Q: The target is a DUF2283 domain-containing protein from Actinomycetes: MTPIRVRYDADADAAYFCFADVIHPGEAVLTVPVGGVSIDGIVNLDVDAQGRLLGLEVLNARRLLRPEILPSE

The starting binder is an antibody Fv: VH: QVQLVQSGAEVRKPGASVTVSCKTSGYNFAIYNYVWVRQAPGQGLEWMGVIKRVFGRQYFAQKFKGRVTLTRDTSTSTVFMELSSLRSDDTAIYYCARESYVESGDDSSYVLEFWGQGTLVTVSS VL: DIVMTQSPLSLPVTPGEAASISCRSSQSLRFLFVPNYLDWYLQKPGQSPQLLIYLASNRATGVPHRFSGSGSGTEFTLKISRVEAEDVGVYYCMQSLIGHTFGQGTKVEIK

Folding the sequences together gives this model.
């Protein structure tokens, strides 16, 4: 079982779920916000040139995510 | 009210570096991405790069990779753009802009809604 | 990179007349079921750019209804139904699907 790395930025209240071991600068060619949902935050999909999901960015993370998902300080 | 105020005009010689600052106010600085766009005299707009809200991740147009560095200082709500190894064709007005989230029905995107006033950088021998 | 091609590059107009600006992309700006990642900006003389239209056809806040956007895939149009003196400037389309690319700009002038 390969754990998914989760990073948290407290200043932005944003979490990032990494689906690749390394995401190089410029590798994410497309960022797609998820629209049309009634949630108090934004989910962004980072996608490579082949249409594969590289990661998820969650804004308003402490509202949208259960506390145990976020890395402890 | 959302404001982006850029530093003043700069003059440099070829081979030097320049840093342009973009100080923001009127909103929560930390939750937005910041884009830099330039415009050479008499020319069109050219997208340079973005610094993302999450850990200051940076993405650049290919032509600028290796020469541009974007940084941010949350304590002063300021974004910085440094361009190195300057050439005469880097003479341009440099704009910072803030990304804004927009929706239309079920669809969504990011747009450049708020712009700084621009900073003229002149590179001459 | 996606190339954005605008036409015409210069557009002299008489106030009160309609104007139409075309923008063509080198590949489709549609991804999955999300509509076209195409925005329009206006740069008035001596000013910073301002957003006019997003997602091909939506007016940004405060943009007069005389501005309308249309198109899909690779072909897009900005129309000004009745040009006013304050509409002079350079109009840019921009794609945001893969990276970000501006068109060359269309200069609208009163003749």
């Amino acid at each position: 079982m390969t754990p998914i790395r989760v990073r948290y930025d407290a200043d932005a209240d944003a979490a990032y779920f990494c689906f690749a071991d390394v995401i190089h600068p410029g590798e994410a060619v497309l960022t797609v916000p998820v629209g049309g949902v009634s949630i108090d935050g934004i989910v962004n999909l980072d996608v490579d040139a082949q249409g594969r999901l590289l990661g998820l960015e969650v804004l308003n993370a402490r509202r949208l995510l259960r506390p145990e998902i976020l890395p402890s300080e | 009210q959302v404001q982006l105020v850029q530093s003043g005009a700069e003059v440099r010689k070829p081979g030097a570096s320049v840093t342009v600052s973009c100080k923001t106010s009127g909103y929560n600085f930390a939750i937005y991405n910041y884009v830099w766009v330039r415009q050479a005299p008499g020319q069109g707009l050219e997208w340079m790069g973005v610094i993302k809200r999450v850990f200051g991740r940076q993405y650049f147009a290919q032509k600028f990779k290796g020469r541009v560095t974007l940084t941010r200082d949350t304590s002063t709500s300021t974004v910085f753009m440094e361009l190195s190894s300057l050439r005469s064709d880097d003479t341009a007005i440099y704009y910072c802009a803030r990304e804004s989230y927009v929706e239309s029905g079920d669809d969504s995107s990011y747009v450049l809604e708020f712009w700084g006033q621009g900073t003229l950088v002149t590179v001459s021998s | 990179d996606i190339v954005m091609t605008q036409s015409p590059l210069s557009l002299p107009v008489t106030p009160g007349e309609a104007a139409s600006i075309s923008c063509r992309s080198s590949q489709s700006l549609r991804f999955l079921f999300v509509p076209n990642y195409l925005d329009w900006y206006l740069q008035k003389p001596g000013q910073s750019p301002q957003l006019l239209i997003y997602l091909a056809s939506n007016r940004a806040t405060g943009v007069p209804h005389r501005f309308s956007g249309s198109g899909s895939g690779t072909e897009f149009t900005l129309k000004i139904s009745r040009v006013e003196a304050e509409d002079v400037g350079v109009y840019y389309c921009m794609q945001s699907l893969i990276g970000h690319t501006f068109g060359q700009g269309t200069k609208v002038e009163i003749k």

How does it sit on the target?

A: The predictions give it no reliable placement, so no contacts can be assigned. All structures and binding effects here are inferred by computation, not observed. H: and L: mark the binder's heavy and light chains, each numbered sequentially. Every step modifies the baseline, meaning the best design so far.

Q: H:S108P is in CDR-H3, where the serine has no known partner. Characterise the predicted binding outcome.

A: Essentially unchanged binding is predicted. Proline restricts the backbone, but the binder still finds no settled position. The serine stays.

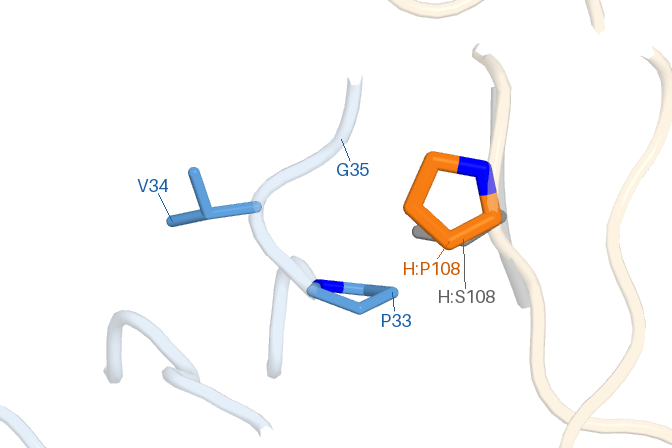
H:S108P near target P33, V34 and G35, with the old side chain gray, the new one orange and target residues blue. The close-ups each come from a single predicted structure, whose polar contacts are dashed; the discussion ignores those that don't recur across predictions.

Q: H:F55L replaces a CDR-H2 phenylalanine whose contacts are also unknown. Any binding benefit?

A: No real benefit or harm is predicted, and the baseline stands. With both versions unplaced, this says little about the ring's value.

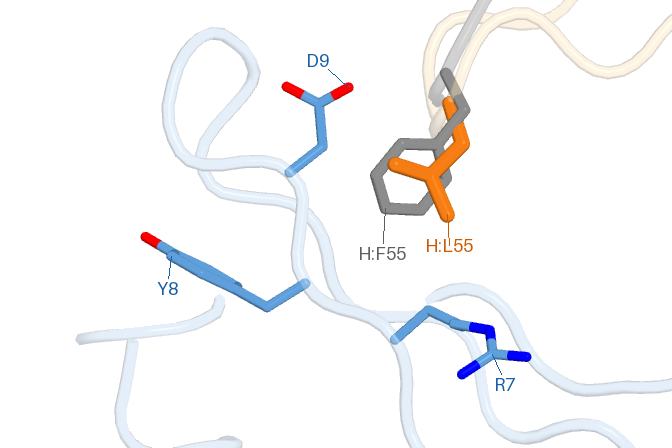
H:F55L beside target R7, Y8 and D9.

Q: H:A30L/H:Y110N alters CDR-H1 and CDR-H3, again without assigned contacts. Does it reduce affinity?

A: Yes, predicted affinity decreases, and the pair is dropped. Added bulk at one site or a lost ring at the other could be responsible, but the placement remains unclear.

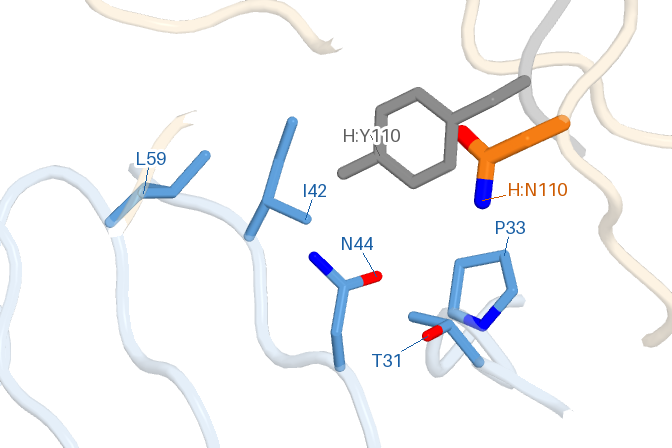
H:Y110N with target P33, I42 and N44.

Q: H:S108Y puts a large aromatic in place of that unplaced serine. How would you characterise the result?

A: Impaired binding is predicted, so the serine stays. Since proline is tolerated, size may be the problem, though there is no dependable structure to confirm it.

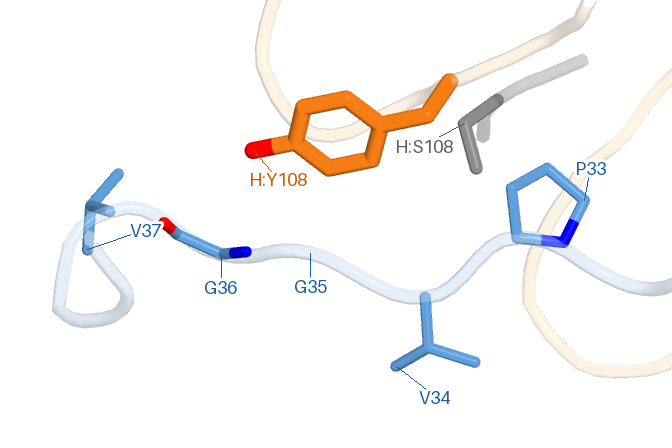
H:S108Y alongside target P33 through V37.

Q: H:Y101A trims a CDR-H3 tyrosine with no established partner. Is there any benefit?

A: None. It is a predicted liability and is discarded. The binder remains unplaced, but this single replacement suggests the tyrosine supports either an interface or its own loop.

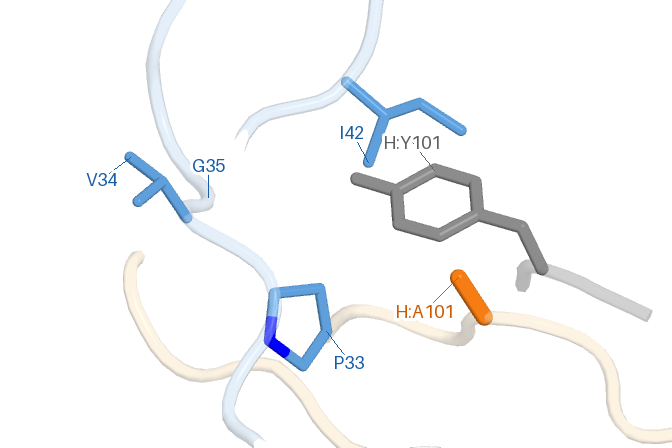
H:Y101A near target P33, G35 and I42.

Q: H:Y59H/H:Y110G replaces tyrosines in CDR-H2 and CDR-H3, neither with known contacts. Does affinity fall?

A: Yes, it falls in the prediction, and no clear binding mode appears. Both tyrosines stay. Losing aromatic surface may matter, but the two replacements cannot be separated.

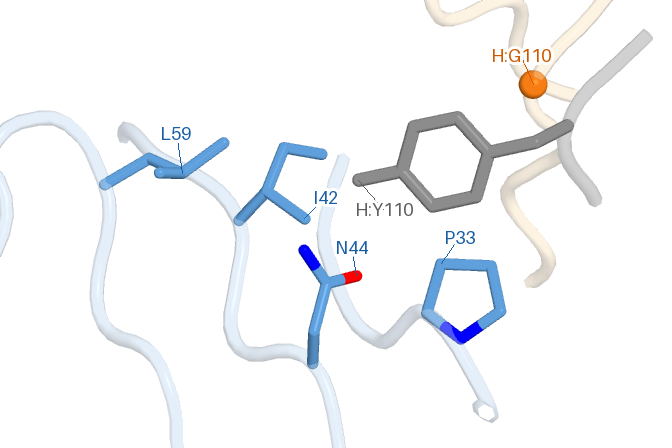
H:Y110G with target P33, I42, N44 and L59.

Q: H:R53S/L:G99Y changes a CDR-H2 arginine and a CDR-L3 glycine, both without assigned partners. Characterise the outcome.

A: Improved binding is predicted, and this becomes the baseline. The binder now takes a defined position, with L:Y99 against target V29 and H:S53 just brushing target D9 and A12. The ring plausibly supplies packing that glycine cannot, although removing the arginine may contribute too.

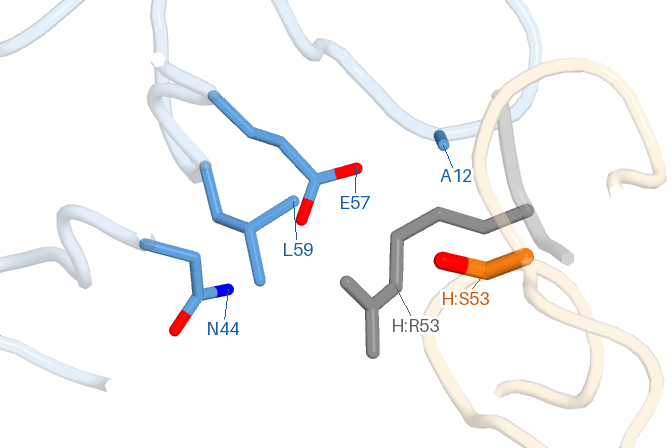
H:R53S among target A12, N44, E57 and L59.

Q: Consider H:A30N/H:F55Q/L:F31I. H:A30 touches target D11. H:F55 lies against target R7, Y8, D9 and Y16, with a backbone hydrogen bond to D9. L:F31, in CDR-L1, contacts target L30, V32, V47 and G51. Any benefit?

A: None. The predicted loss is large, the placement becomes uncertain, and the set is rejected. Giving up two well-packed rings is a likely cause, though no single replacement can be blamed.

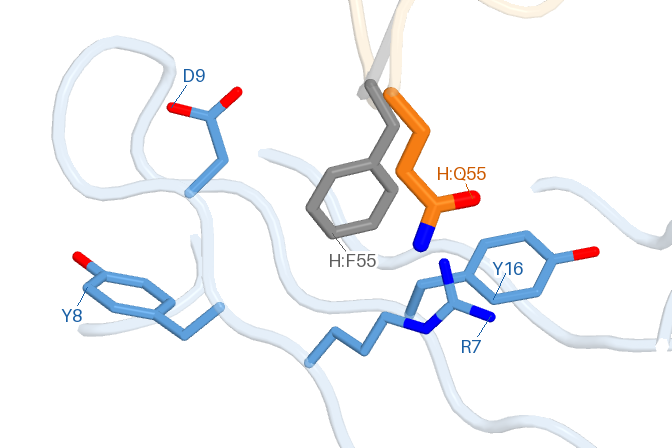
H:F55Q by target R7, Y8, D9 and Y16.

Q: H:F55L/H:R57Y changes that same phenylalanine and a CDR-H2 arginine that rests on target Y16 and forms salt bridges with target D46 and E57. Does it reduce affinity?

A: Yes, modelled affinity decreases, and the binder again loses its defined position. Leucine offers less flat surface and tyrosine cannot form salt bridges, so either might explain it. The baseline stands.

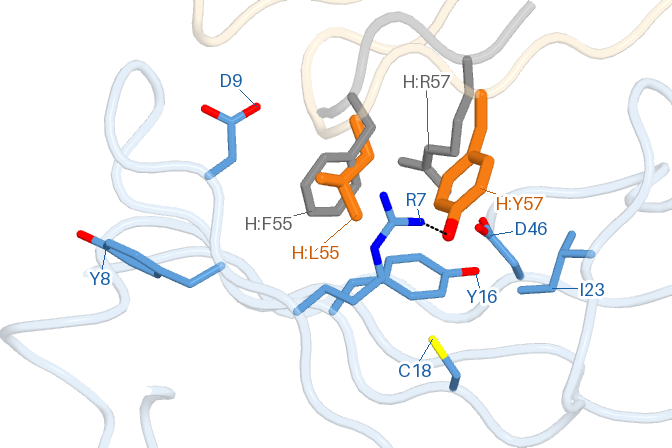
H:F55L/H:R57Y with target R7, D9, Y16, I23 and D46.

Q: H:E99I replaces a CDR-H3 glutamate that has no consistent target contact. What is the binding outcome?

A: Binding is predicted to be impaired, with no reliable placement, so the glutamate stays. Target contacts do not explain this. The residue may help organise its loop.

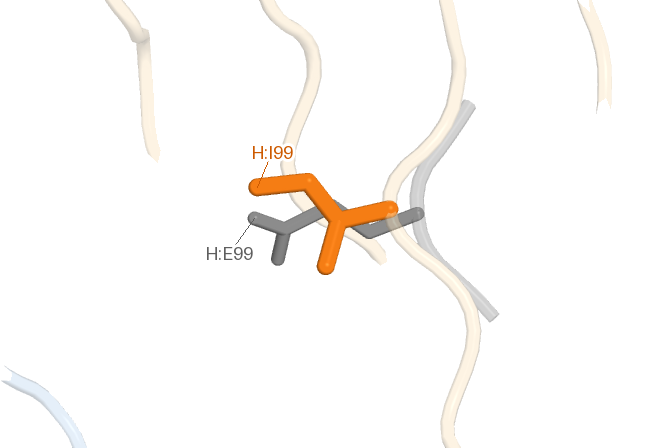
H:E99I, with no target residue close enough to draw.

Q: L:Y37F removes the hydroxyl from a CDR-L1 tyrosine that only grazes target V32. Any binding benefit?

A: Yes, a predicted benefit, and it joins the baseline. L:F37 makes no consistent target contact in this model, so the reason is unclear. A less polar ring may suit the neighbouring valine.

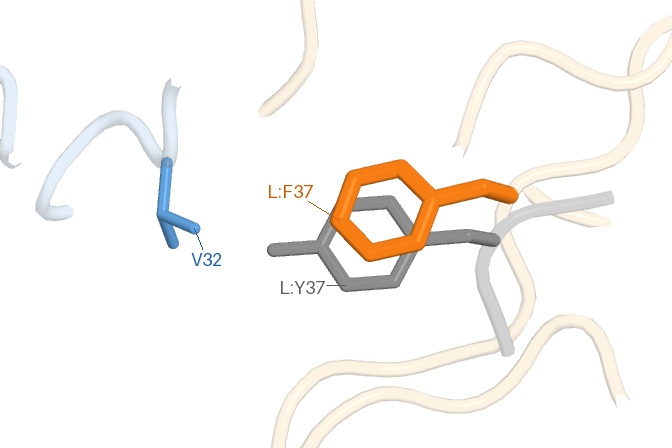
L:Y37F next to target V32.

Q: H:S53R restores the arginine where serine lightly touches target D9, A12 and L59. Does that lower affinity?

A: Yes, predicted affinity drops, and serine stays. H:R53 reaches target L59 and forms a salt bridge with target E57, but H:V54 loses its packing on target A14. H:R57 already pairs with that glutamate, so the two arginines may compete.

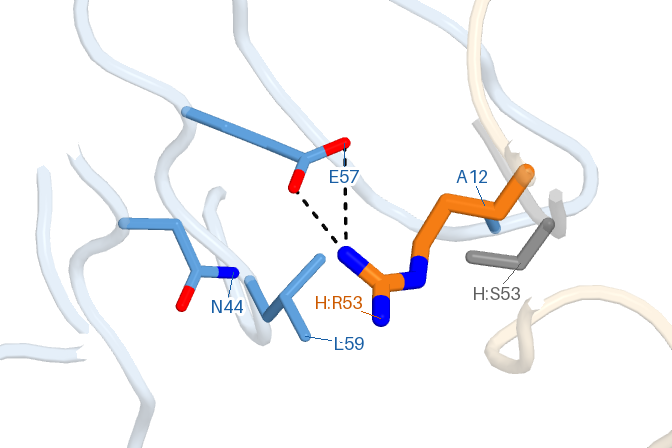
H:S53R with target A12, N44, E57 and L59.

Q: Take L:N58Y/L:L97G/L:I98H. L:N58, in CDR-L2, has no regular target contact. In CDR-L3, L:L97 rests on target L30 and L:I98 grazes target V29. Characterise the outcome.

A: Improved binding is predicted, and all three carry forward. L:H98 packs against target V29, L:G97 skims target V29 and L30, and L:Y58 makes no lasting contact. L:F31 loses target V32 and V47. Glycine may let CDR-L3 settle closer around V29, but the credit cannot be divided.

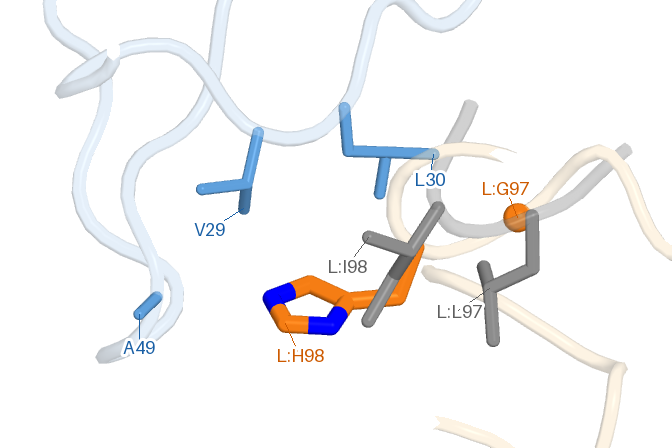
L:L97G/L:I98H near target V29, L30 and A49.

Q: In H:K52R/H:S53R, the CDR-H2 lysine hydrogen-bonds to target T31, and the serine brushes target D9 and A12. Is there any benefit?

A: None. It is a large predicted liability and is dropped. H:R52 keeps the T31 bond and forms salt bridges with target D46 and E57. H:R53 also pairs with E57 and contacts target L59, while H:R57 gains a hydrogen bond to target Y16. However, H:V54 loses target A14, and H:F55 loses its Y16 packing and backbone bond to D9. Three arginines crowding one acidic patch probably displace the loop tip.

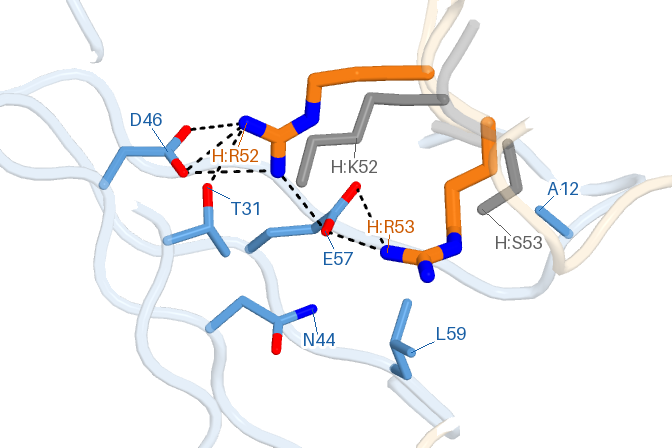
H:K52R/H:S53R with target T31, D46, E57 and L59.

Q: H:S53R/H:R57W replaces that lightly touching serine and the arginine that contacts target Y16, D46 and E57. Does it reduce affinity?

A: No, predicted affinity rises greatly, making this the baseline. H:R53 contacts target A12 and L59 and forms the salt bridge with target E57, while H:W57 packs against target Y16 and I23. H:V54 trades target A14 and E57 for D9, and H:K52 loses its T31 bond.

H:S53R is unfavourable in both steps that retain H:R57. The likely reading is that one arginine serves the glutamate well, leaving tryptophan to cover a hydrophobic surface. H:R57W is not tested alone, so the gain belongs to the pair.

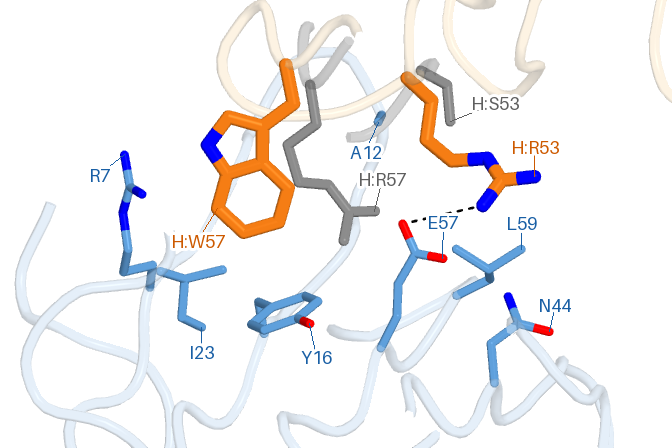
H:S53R/H:R57W with target A12, Y16, I23, E57 and L59.

Q: For H:F55S/H:Y101W, the phenylalanine covers target R7, Y8, D9 and Y16 and bonds to D9 through its backbone. The tyrosine lies on target P33 and I42. How do you characterise the result?

A: Binding is predicted to be severely impaired, and both are rejected. H:S55 offers only a hydrogen bond to target R7, whereas H:W101 keeps the tyrosine's partners and adds target G35. H:K52 gains bonds to target T31 and D46, but H:R53 loses target A12, H:V54 loses target D9, and L:F33 loses target V32. The missing phenylalanine is the likelier cause, although tryptophan's bulk may contribute.

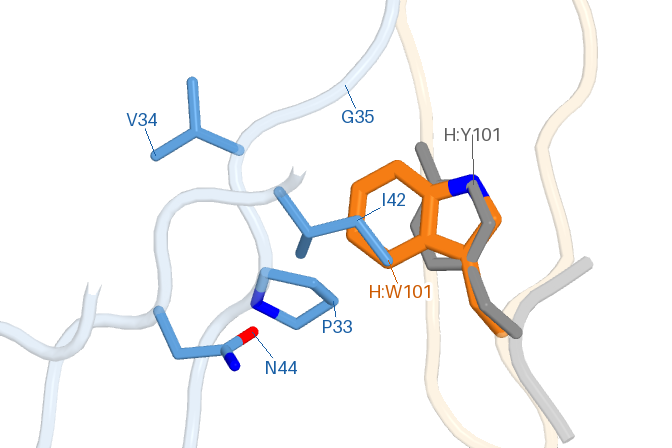
H:Y101W by target P33, G35 and I42.

Q: In H:R53I/L:F37E, the arginine contacts target A12 and L59 and pairs with target E57. The phenylalanine now rests on target L30 and V32. Any benefit?

A: None. The predicted loss is large, so the baseline stands. Neither new residue holds a target contact, and the binder shifts. H:K52 picks up salt bridges to target D46 and E57, but H:A30 loses target D11, H:Y59 loses target G26, and H:F55 loses its backbone bond. Both replacements look mismatched, putting a hydrophobic residue by an acid and a charge by a hydrophobic patch.

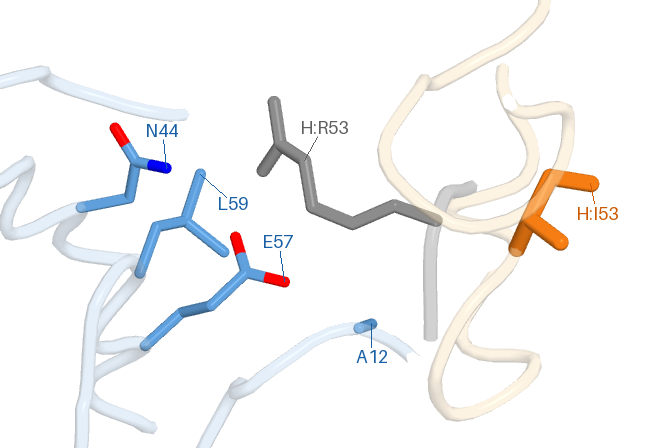
H:R53I with target A12, N44, E57 and L59.

Q: L:H98R replaces the histidine lying against target V29. Does affinity decrease?

A: No, predicted affinity increases, and the replacement is kept. L:R98 also packs against V29, perhaps using its long aliphatic stem. H:D106 loses target G36, and L:L32 and L:F33 lose target V32, so the contacts do not readily explain the gain.

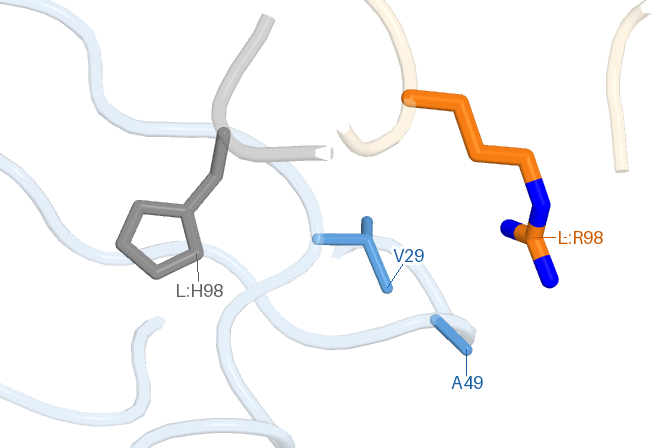
L:H98R near target V29 and A49, with the old binder superimposed on the new pose.

Q: Which design is best overall?

A: The one carrying H:R57W/L:Y37F/L:N58Y/L:L97G/L:I98R/L:G99Y, with position 53 of the heavy chain back at its original arginine. It has a confidently modelled interface and is predicted to bind far better than the start.

Its sequence is: VH: QVQLVQSGAEVRKPGASVTVSCKTSGYNFAIYNYVWVRQAPGQGLEWMGVIKRVFGWQYFAQKFKGRVTLTRDTSTSTVFMELSSLRSDDTAIYYCARESYVESGDDSSYVLEFWGQGTLVTVSS VL: DIVMTQSPLSLPVTPGEAASISCRSSQSLRFLFVPNFLDWYLQKPGQSPQLLIYLASYRATGVPHRFSGSGSGTEFTLKISRVEAEDVGVYYCMQSGRYHTFGQGTKVEIK

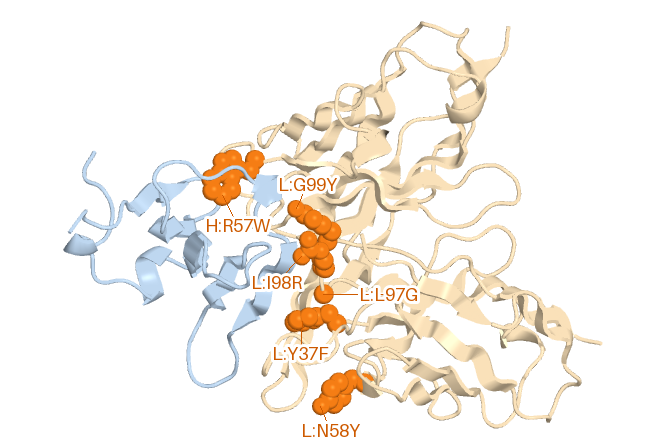
The final complex, with the target pale blue, the binder pale orange and side chains that differ from the start shown as orange spheres.

Q: What does this target want from a binder?

A: The predictions favor broad aromatic packing with one well-placed positive charge. In CDR-H2, H:F55 covers target R7, Y8, D9 and Y16 and bonds to D9 through its backbone. H:W57 covers target Y16, I23 and P25, and H:Y59 meets target P25 and G26. H:R53 supplies the salt bridge to target E57. Nearby, the nonpolar H:A30, H:I31 and H:V54 touch target D11, A12 and D9, respectively.

In CDR-H3, tyrosines suit the surface around target P33. H:Y101 also reaches target I42, H:Y110 hydrogen-bonds to target N44, and the small H:S108 bonds to the P33 backbone.

The light chain is favored to present nonpolar surface to the target strand from V29 to V32. L:F31, L:V34 and L:F37 share L30 and V32, while L:R98 and L:Y99 meet V29. L:Y99 also hydrogen-bonds to the target backbone at G26 and V29.

The predictions argue against crowding arginines around target D46 and E57, shrinking the interface rings, putting charge at L:F37, or enlarging H:S108 to tyrosine, though several of these lessons rest on combined replacements. They also favor keeping H:E99, which appears to matter without any steady target contact.